# Nanobody designs against a polymerase beta nucleotidyltransferase domain-containing protein

The bacterial target: MNDAAIREYHARRDRELRQEREALRLEVLESAREAIRRSAPLFPAIRAVYLFGSLLKPERFRPDSDVDVAIDCDDIEVETPFCRKLEEALERDVDLRPRIGAVARAVEQGGELCHEREIPGP

The starting nanobody, numbered sequentially: QVQLVESGGRLVQTGGSLRLSCAASGDTFRGYIMGWFRQAPGKEREFVAAITWRKGRTYYADSVAGRFTISRDNAKNTVALQMNSLKPEDTAIYYCAAGEGARRIELYRYWGQGTQVTVSS

Predicted complex (target, then binder):
Amino acid sequence: MNDAAIREYHARRDRELRQEREALRLEVLESAREAIRRSAPLFPAIRAVYLFGSLLKPERFRPDSDVDVAIDCDDIEVETPFCRKLEEALERDVDLRPRIGAVARAVEQGGELCHEREIPGP
Amino acid sequence: QVQLVESGGRLVQTGGSLRLSCAASGDTFRGYIMGWFRQAPGKEREFVAAITWRKGRTYYADSVAGRFTISRDNAKNTVALQMNSLKPEDTAIYYCAAGEGARRIELYRYWGQGTQVTVSS
């Protein structure tokens, strides 16, 4: 096998790996949206849930990336059990943070609202 | 380039214990979920256990839950599987793997050569 063929083999393999990783990102993103929609209503203290970070950015979801989740919540004790439900559904680490400070700014710059608690009407 | 090498497989009696180890080399160990899979003669390779990189969250097949414990040592680039209360149906070649999904075998990209565990009656 000559040097040009070796380089082309590796280039093709690299493109295939990037494509597979991007497909995984999109699958995880859809799974995360669904896990949030199903799980968040089980915790009435949660007012809103957002996705943000590398999961939302094309070609930025790497093997060492967590699923980044921000919440608005009236009860801090809800954070751990909600995070555990997401981790069980997604079978990967979830980084769940209150939407304050730097997290709030990150959500403003590129977050996706996934759940918002319905407020009872008058 | 990633290379995974399993060790520790041997013959043990029913009810016994055994610890498998997997040594990883290369720069892809960081960030990957590490898993153990097994394949008995005439059967498909099946999920046994997995552990995530950052939080060390663990996942187990129902058939081994409560008997097996997966752990990882990121400083030594090793993964271990402690197997207690072994049964004849645990007899298989055990494979260490690294990838991007816990239970889903198709998401594991790197595989070791396997180590044989045999549990006698």

All structures and effects on binding are a model's predictions, not measurements.

## Design 1: Gly31 to Met, Arg109 to Tyr

Problem: Are these nanobody changes predicted to improve complementarity with the target?

Solution: No, predicted binding worsens sharply, with no reliable pose. Gly31 in CDR1 only grazes target Pro63 and Asp64, so methionine may not fit. In CDR3, tyrosine cannot reproduce Arg109's salt bridge to target Glu20. The starting design remains the running best.

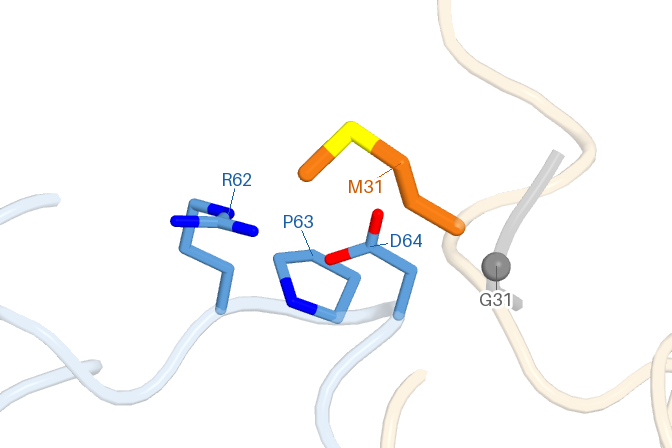
Gly31 to Met, overlaid on the earlier pose near target Pro63 and Asp64, with old side chains gray, new ones orange and target residues blue. Here and below, any dashes link polar atoms that lie close in one sampled model; the discussion ignores those that don't recur across predictions.

## Design 2: Arg57 to Asn, Tyr59 to Gln

Problem: Do these changes compromise predicted binding relative to the running best?

Solution: Yes, severely, and the model cannot place the nanobody confidently. In CDR2, Arg57 forms a salt bridge with target Glu87, while Tyr59 lies against target Glu91 and hydrogen-bonds to the backbone of Glu87 and Arg92. Shorter, neutral amides probably cannot replace that charge and ring.

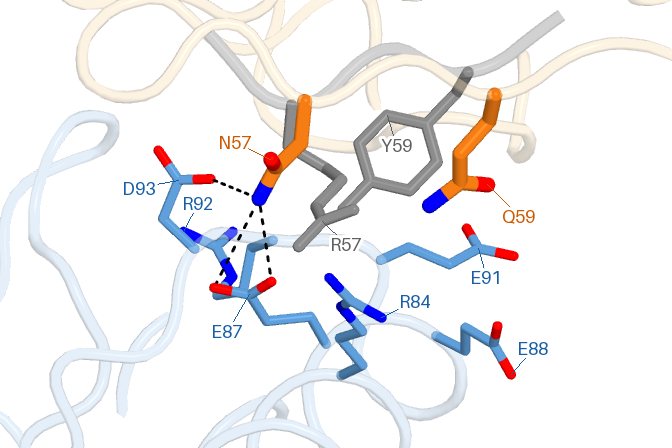
Arg57 to Asn and Tyr59 to Gln near target Arg84, Glu87 and Glu91.

## Design 3: Arg57 to Lys, Arg109 to Asn

Problem: Hypothetically, would this pair make binding worse or better?

Solution: Much worse, the model predicts, and the pose is uncertain. Lysine keeps position 57 positive but lacks arginine's broad, flat tip for pairing with target Glu87. Asparagine removes the charge facing target Glu20. Either could be responsible.

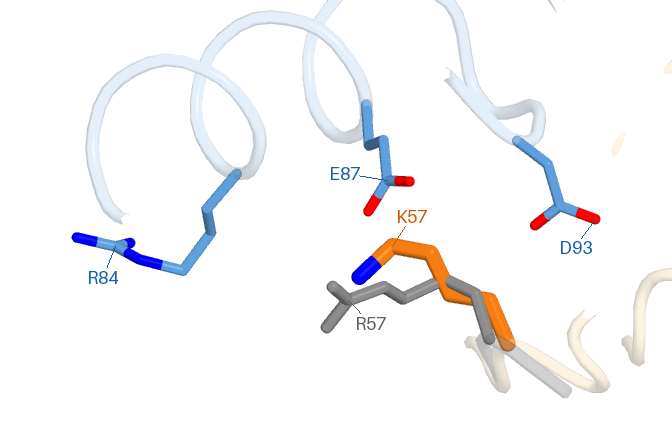
Arg57 to Lys near target Arg84 and Glu87.

## Design 4: Tyr59 to Gly, Arg104 to Asn

Problem: Before these changes go on the order sheet, do they hurt binding?

Solution: Yes, predicted binding suffers badly, and no dependable complex emerges. Glycine removes the whole side chain resting on target Glu91, and asparagine cannot supply the salt bridge from Arg104 in CDR3 to target Glu27. Two separate footholds are probably lost.

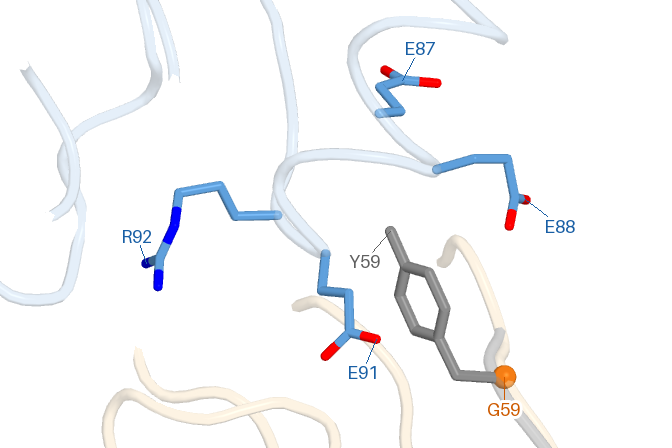
Tyr59 to Gly, overlaid on the earlier pose near target Glu87, Glu91 and Arg92.

## Design 5: Tyr32 to Glu, Arg54 to Lys

Problem: Can this variant out-bind the running best?

Solution: No, it is predicted to fall far short, without a trustworthy pose. Tyr32 in CDR1 rests on target Pro63, and glutamate is a poor partner for that nonpolar ring. Arg54 in CDR2 pairs with target Asp66, where lysine keeps the charge but perhaps not the geometry.

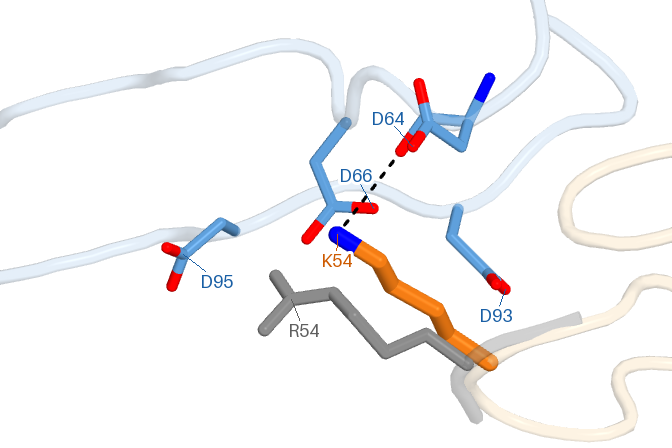
Arg54 to Lys near target Asp64, Asp66 and Asp93.

## Design 6: Tyr32 to Arg, Arg54 to Ile

Problem: Does this pair improve the modelled fit?

Solution: No, predicted binding is far weaker and the placement unresolved. Isoleucine offers target Asp66 a greasy side chain in place of an opposite charge. Arginine, like glutamate, may be a poor substitute for the aromatic ring against target Pro63.

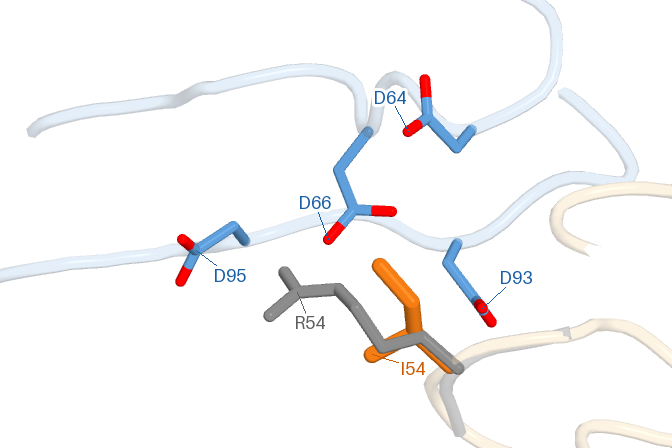
Arg54 to Ile, overlaid on the earlier pose near target Asp66 and Asp93.

## Design 7: Glu100 to Tyr, Arg103 to Tyr

Problem: Do these CDR3 changes compromise binding?

Solution: Yes, predicted binding drops steeply, with no convincing pose. Glu100 forms a salt bridge with target Arg21 and touches Leu24 and Pro63, nonpolar neighbours that could suit a ring. Arg103 pairs with target Glu91, so losing its charge is a plausible cause, though unproven.

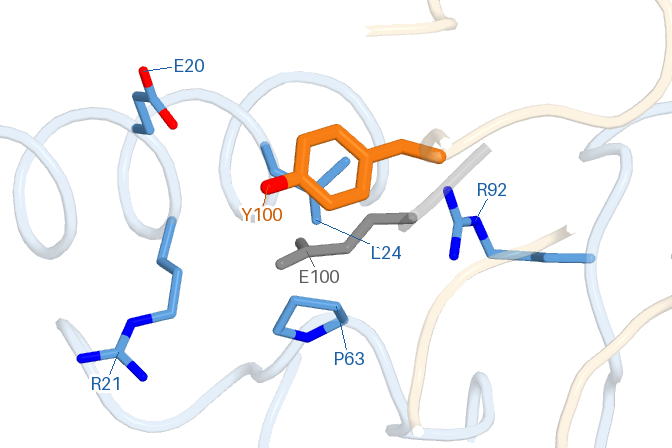
Glu100 to Tyr near target Arg21, Leu24 and Pro63.

## Design 8: Tyr32 to Arg, Arg104 to Met

Problem: Would these changes make binding worse or better?

Solution: Far worse, by prediction, and the model settles on no clear arrangement. Methionine is long like arginine but has no charge for target Glu27. The ring against target Pro63 also goes, so the blame cannot be divided.

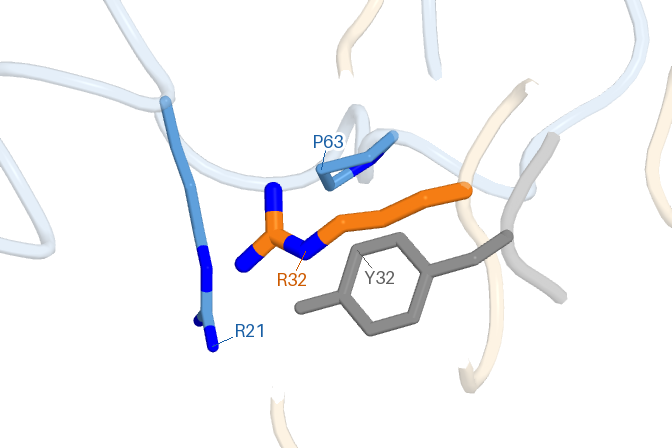
Tyr32 to Arg near target Arg21 and Pro63.

## Design 9: Lys55 to Arg, Arg104 to Lys

Problem: Before we order this variant, does it hurt binding?

Solution: Yes, predicted binding suffers greatly and the pose becomes unreliable. Lys55 in CDR2 pairs with target Glu87, lies against Asp93 and hydrogen-bonds to the Val94 backbone. Bulkier arginine may not fit there, and shorter lysine at 104 may miss target Glu27. Preserving charge is evidently not enough.

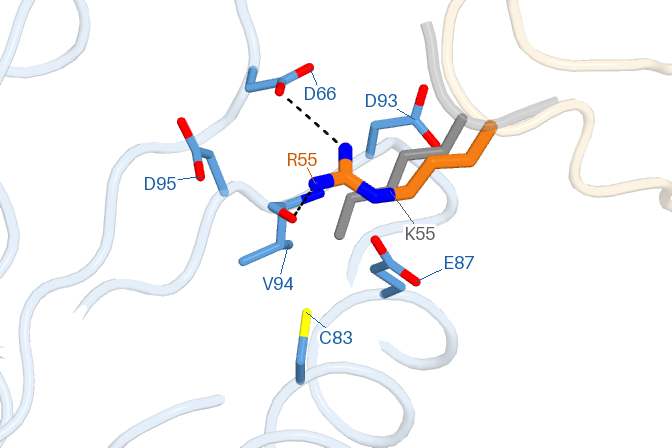
Lys55 to Arg near target Glu87, Asp93 and Val94.

## Design 10: Glu100 to Tyr, Arg109 to Asp

Problem: Can this variant bind better than the running best?

Solution: No, it trails far behind in the prediction, with no credible placement. Tyrosine gives up the salt bridge to target Arg21. Aspartate relieves Arg109's like-charge encounter with that residue but may repel target Glu20, the former salt-bridge partner.

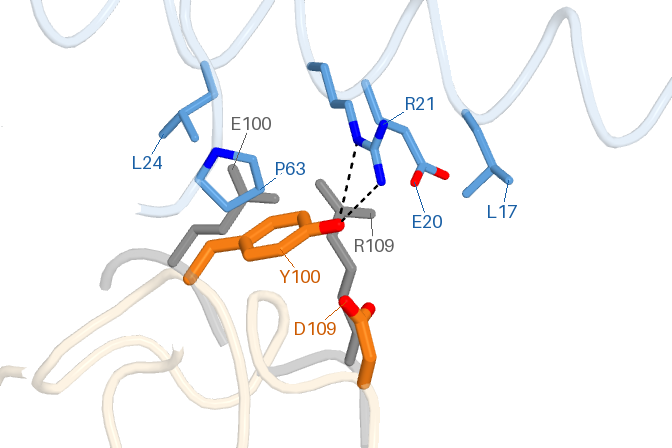
Glu100 to Tyr and Arg109 to Asp near target Glu20, Arg21 and Leu24.

## Design 11: Tyr32 to Leu, Tyr59 to Lys

Problem: Do these changes improve complementarity?

Solution: No, predicted binding worsens greatly, leaving the pose in doubt. Leucine could plausibly touch target Pro63, and lysine could attract target Glu91. Neither offers tyrosine's flat surface, however, so shape may matter here.

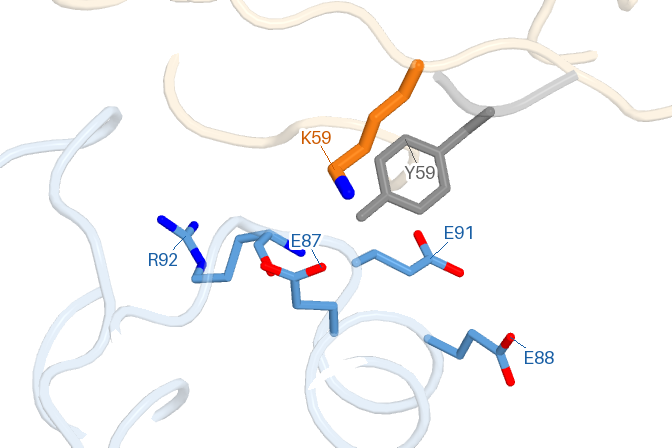
Tyr59 to Lys near target Glu87, Glu88 and Glu91.

## Design 12: Gly31 to Ser, Tyr59 to Ser

Problem: Do two serines compromise binding?

Solution: Yes, heavily, in a prediction that yields no firm pose. Ser59 keeps a hydroxyl but probably cannot reach the target backbone at Glu87 and Arg92. Ser31 may restrict a loop that glycine leaves flexible.

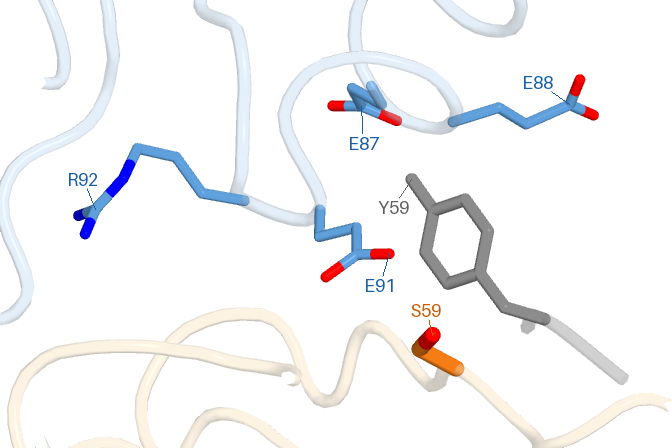
Tyr59 to Ser near target Glu87, Glu91 and Arg92.

## Design 13: Lys55 to Arg, Arg103 to Ile

Problem: Would this combination bind worse or better?

Solution: Much worse, according to the model, which cannot position it reliably. Isoleucine cannot form Arg103's salt bridge with target Glu91, and arginine may again crowd Lys55's niche beside target Asp93 and Val94.

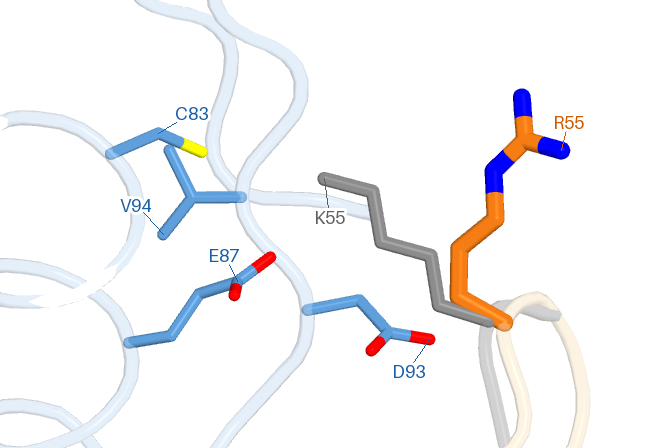
Lys55 to Arg, overlaid on the earlier pose near target Glu87, Asp93 and Val94.

## Design 14: Glu100 to Trp, Gly101 to Val

Problem: Before this pair goes on the order sheet, does it hurt binding?

Solution: No, it is predicted to help. Trp100 gives up the salt bridge to target Arg21 but spreads across Arg21, Leu24, Phe61, Arg62 and Pro63, keeping the backbone hydrogen bond to Arg92. Gly101 only brushes target Arg92, whereas Val101 rests against Glu91.

Elsewhere, nanobody Ile33 now touches target Arg92, while nanobody Arg54 and Ala102 gain hydrogen bonds to the target backbone at Asp64 and Glu91, respectively. Tyr59 loses its bond to target Arg92. Broader packing probably outweighs the losses, though neither change can be credited alone. Both carry forward in the new running best.

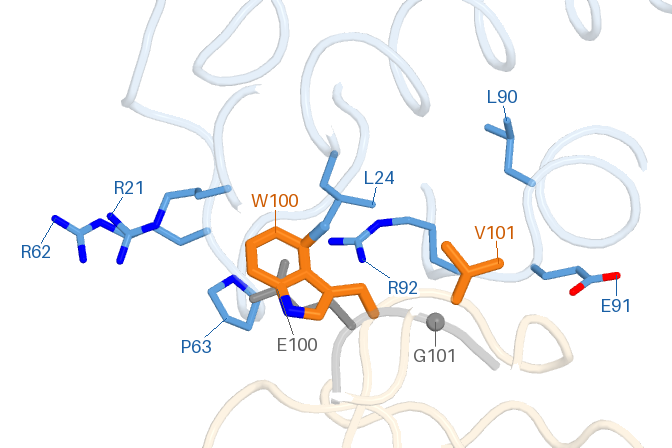
Glu100 to Trp and Gly101 to Val near target Arg21, Leu24, Pro63 and Glu91.

## Design 15: Arg103 to Leu, Arg104 to Lys

Problem: Can this variant out-bind the running best?

Solution: No, its predicted binding falls far short. Leu103 keeps the packing and backbone hydrogen bond with target Glu91 but loses the salt bridge. Lys104 pairs with Glu91 instead of target Glu27. One acid is now engaged where two were, which may explain the drop. Design 14 stays the running best.

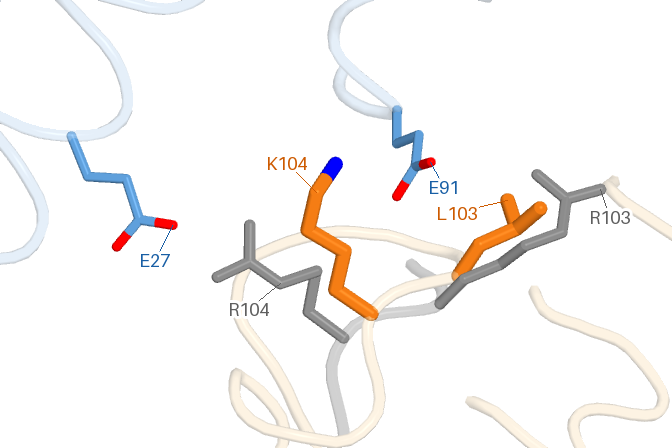
Arg103 to Leu and Arg104 to Lys near target Glu27 and Glu91.

## Design 16: Trp100 to Tyr, Leu107 to Val

Problem: Do these changes improve complementarity?

Solution: Yes, predicted binding improves. Tyr100 loses tryptophan's contacts with target Phe61 and Arg62 but hydrogen-bonds to Arg21, still touching Leu24 and Pro63 and keeping the backbone bond to Arg92. Val107 in CDR3 touches target Leu24, just as leucine does.

A ring with a polar tip may suit this partly charged, partly nonpolar patch, although valine could contribute too. Tyr100 also appears in designs 7 and 10, suggesting that their accompanying arginine losses, or the absence of these valines, matter. This design becomes the running best.

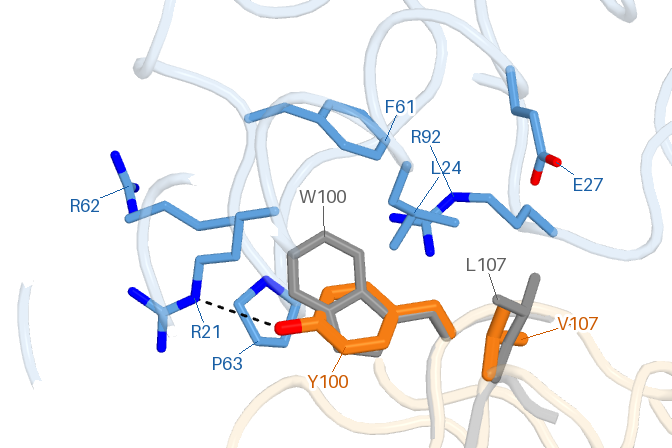
Trp100 to Tyr and Leu107 to Val near target Arg21, Leu24 and Pro63.

## Design 17: Thr52 to Ser, Arg104 to Tyr

Problem: Does this pair compromise binding?

Solution: Yes, predicted binding falls sharply, with no dependable pose. Thr52 in CDR2 hydrogen-bonds to and lies against target Asp93, and serine keeps its hydroxyl but lacks its methyl group. Tyrosine removes the charge facing target Glu27, perhaps the larger loss. Neither change is kept.

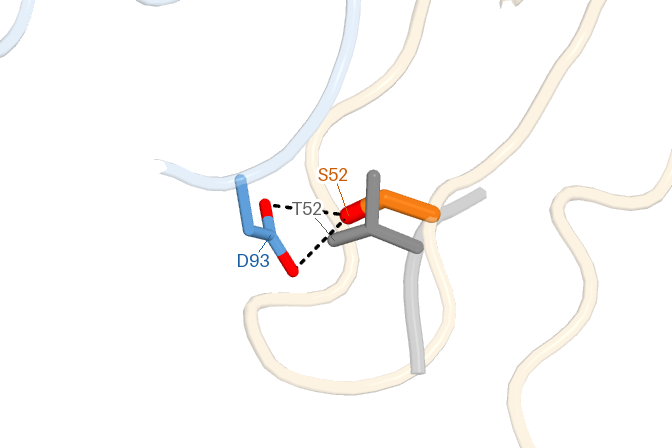
Thr52 to Ser beside target Asp93.

## The final design

Design 16 is the best overall, with a moderately confident predicted interface. It differs from the start by Glu100 to Tyr, Gly101 to Val and Leu107 to Val.

Its sequence: QVQLVESGGRLVQTGGSLRLSCAASGDTFRGYIMGWFRQAPGKEREFVAAITWRKGRTYYADSVAGRFTISRDNAKNTVALQMNSLKPEDTAIYYCAAGYVARRIEVYRYWGQGTQVTVSS

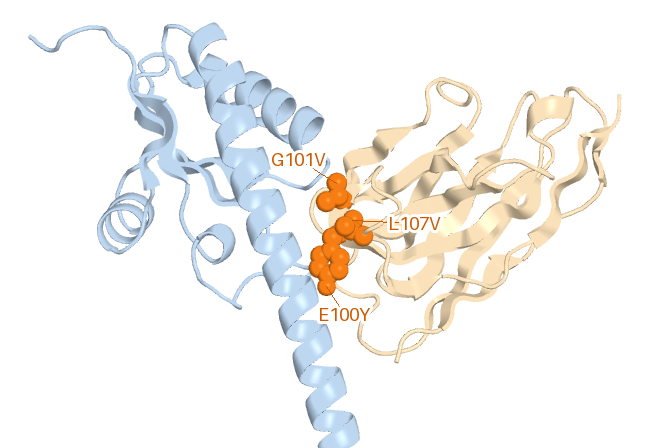
The final complex, with the target pale blue, the nanobody pale orange and the changed side chains as orange spheres.

## What this target wants from a binder

The predictions favor positive side chains facing the target's acids: nanobody Arg54 at Asp66, Lys55 and Arg57 at Glu87, Arg103 at Glu91, Arg104 at Glu27 and Arg109 at Glu20. They also favor keeping nanobody Tyr32 against target Pro63, Thr52 at Asp93 and Tyr59 at Glu87 and Glu91.

The predicted gains come in CDR3, with an aromatic residue at 100, best as tyrosine, over target Arg21, Leu24 and Pro63. Small nonpolar valines accompany it, at 101 against target Glu91 and Arg92 and at 107 against target Leu24.

The predictions argue against removing those positive charges, swapping lysine and arginine, or replacing the rings at 32 and 59. Because every design changes two residues, these preferences rest on combinations rather than isolated effects.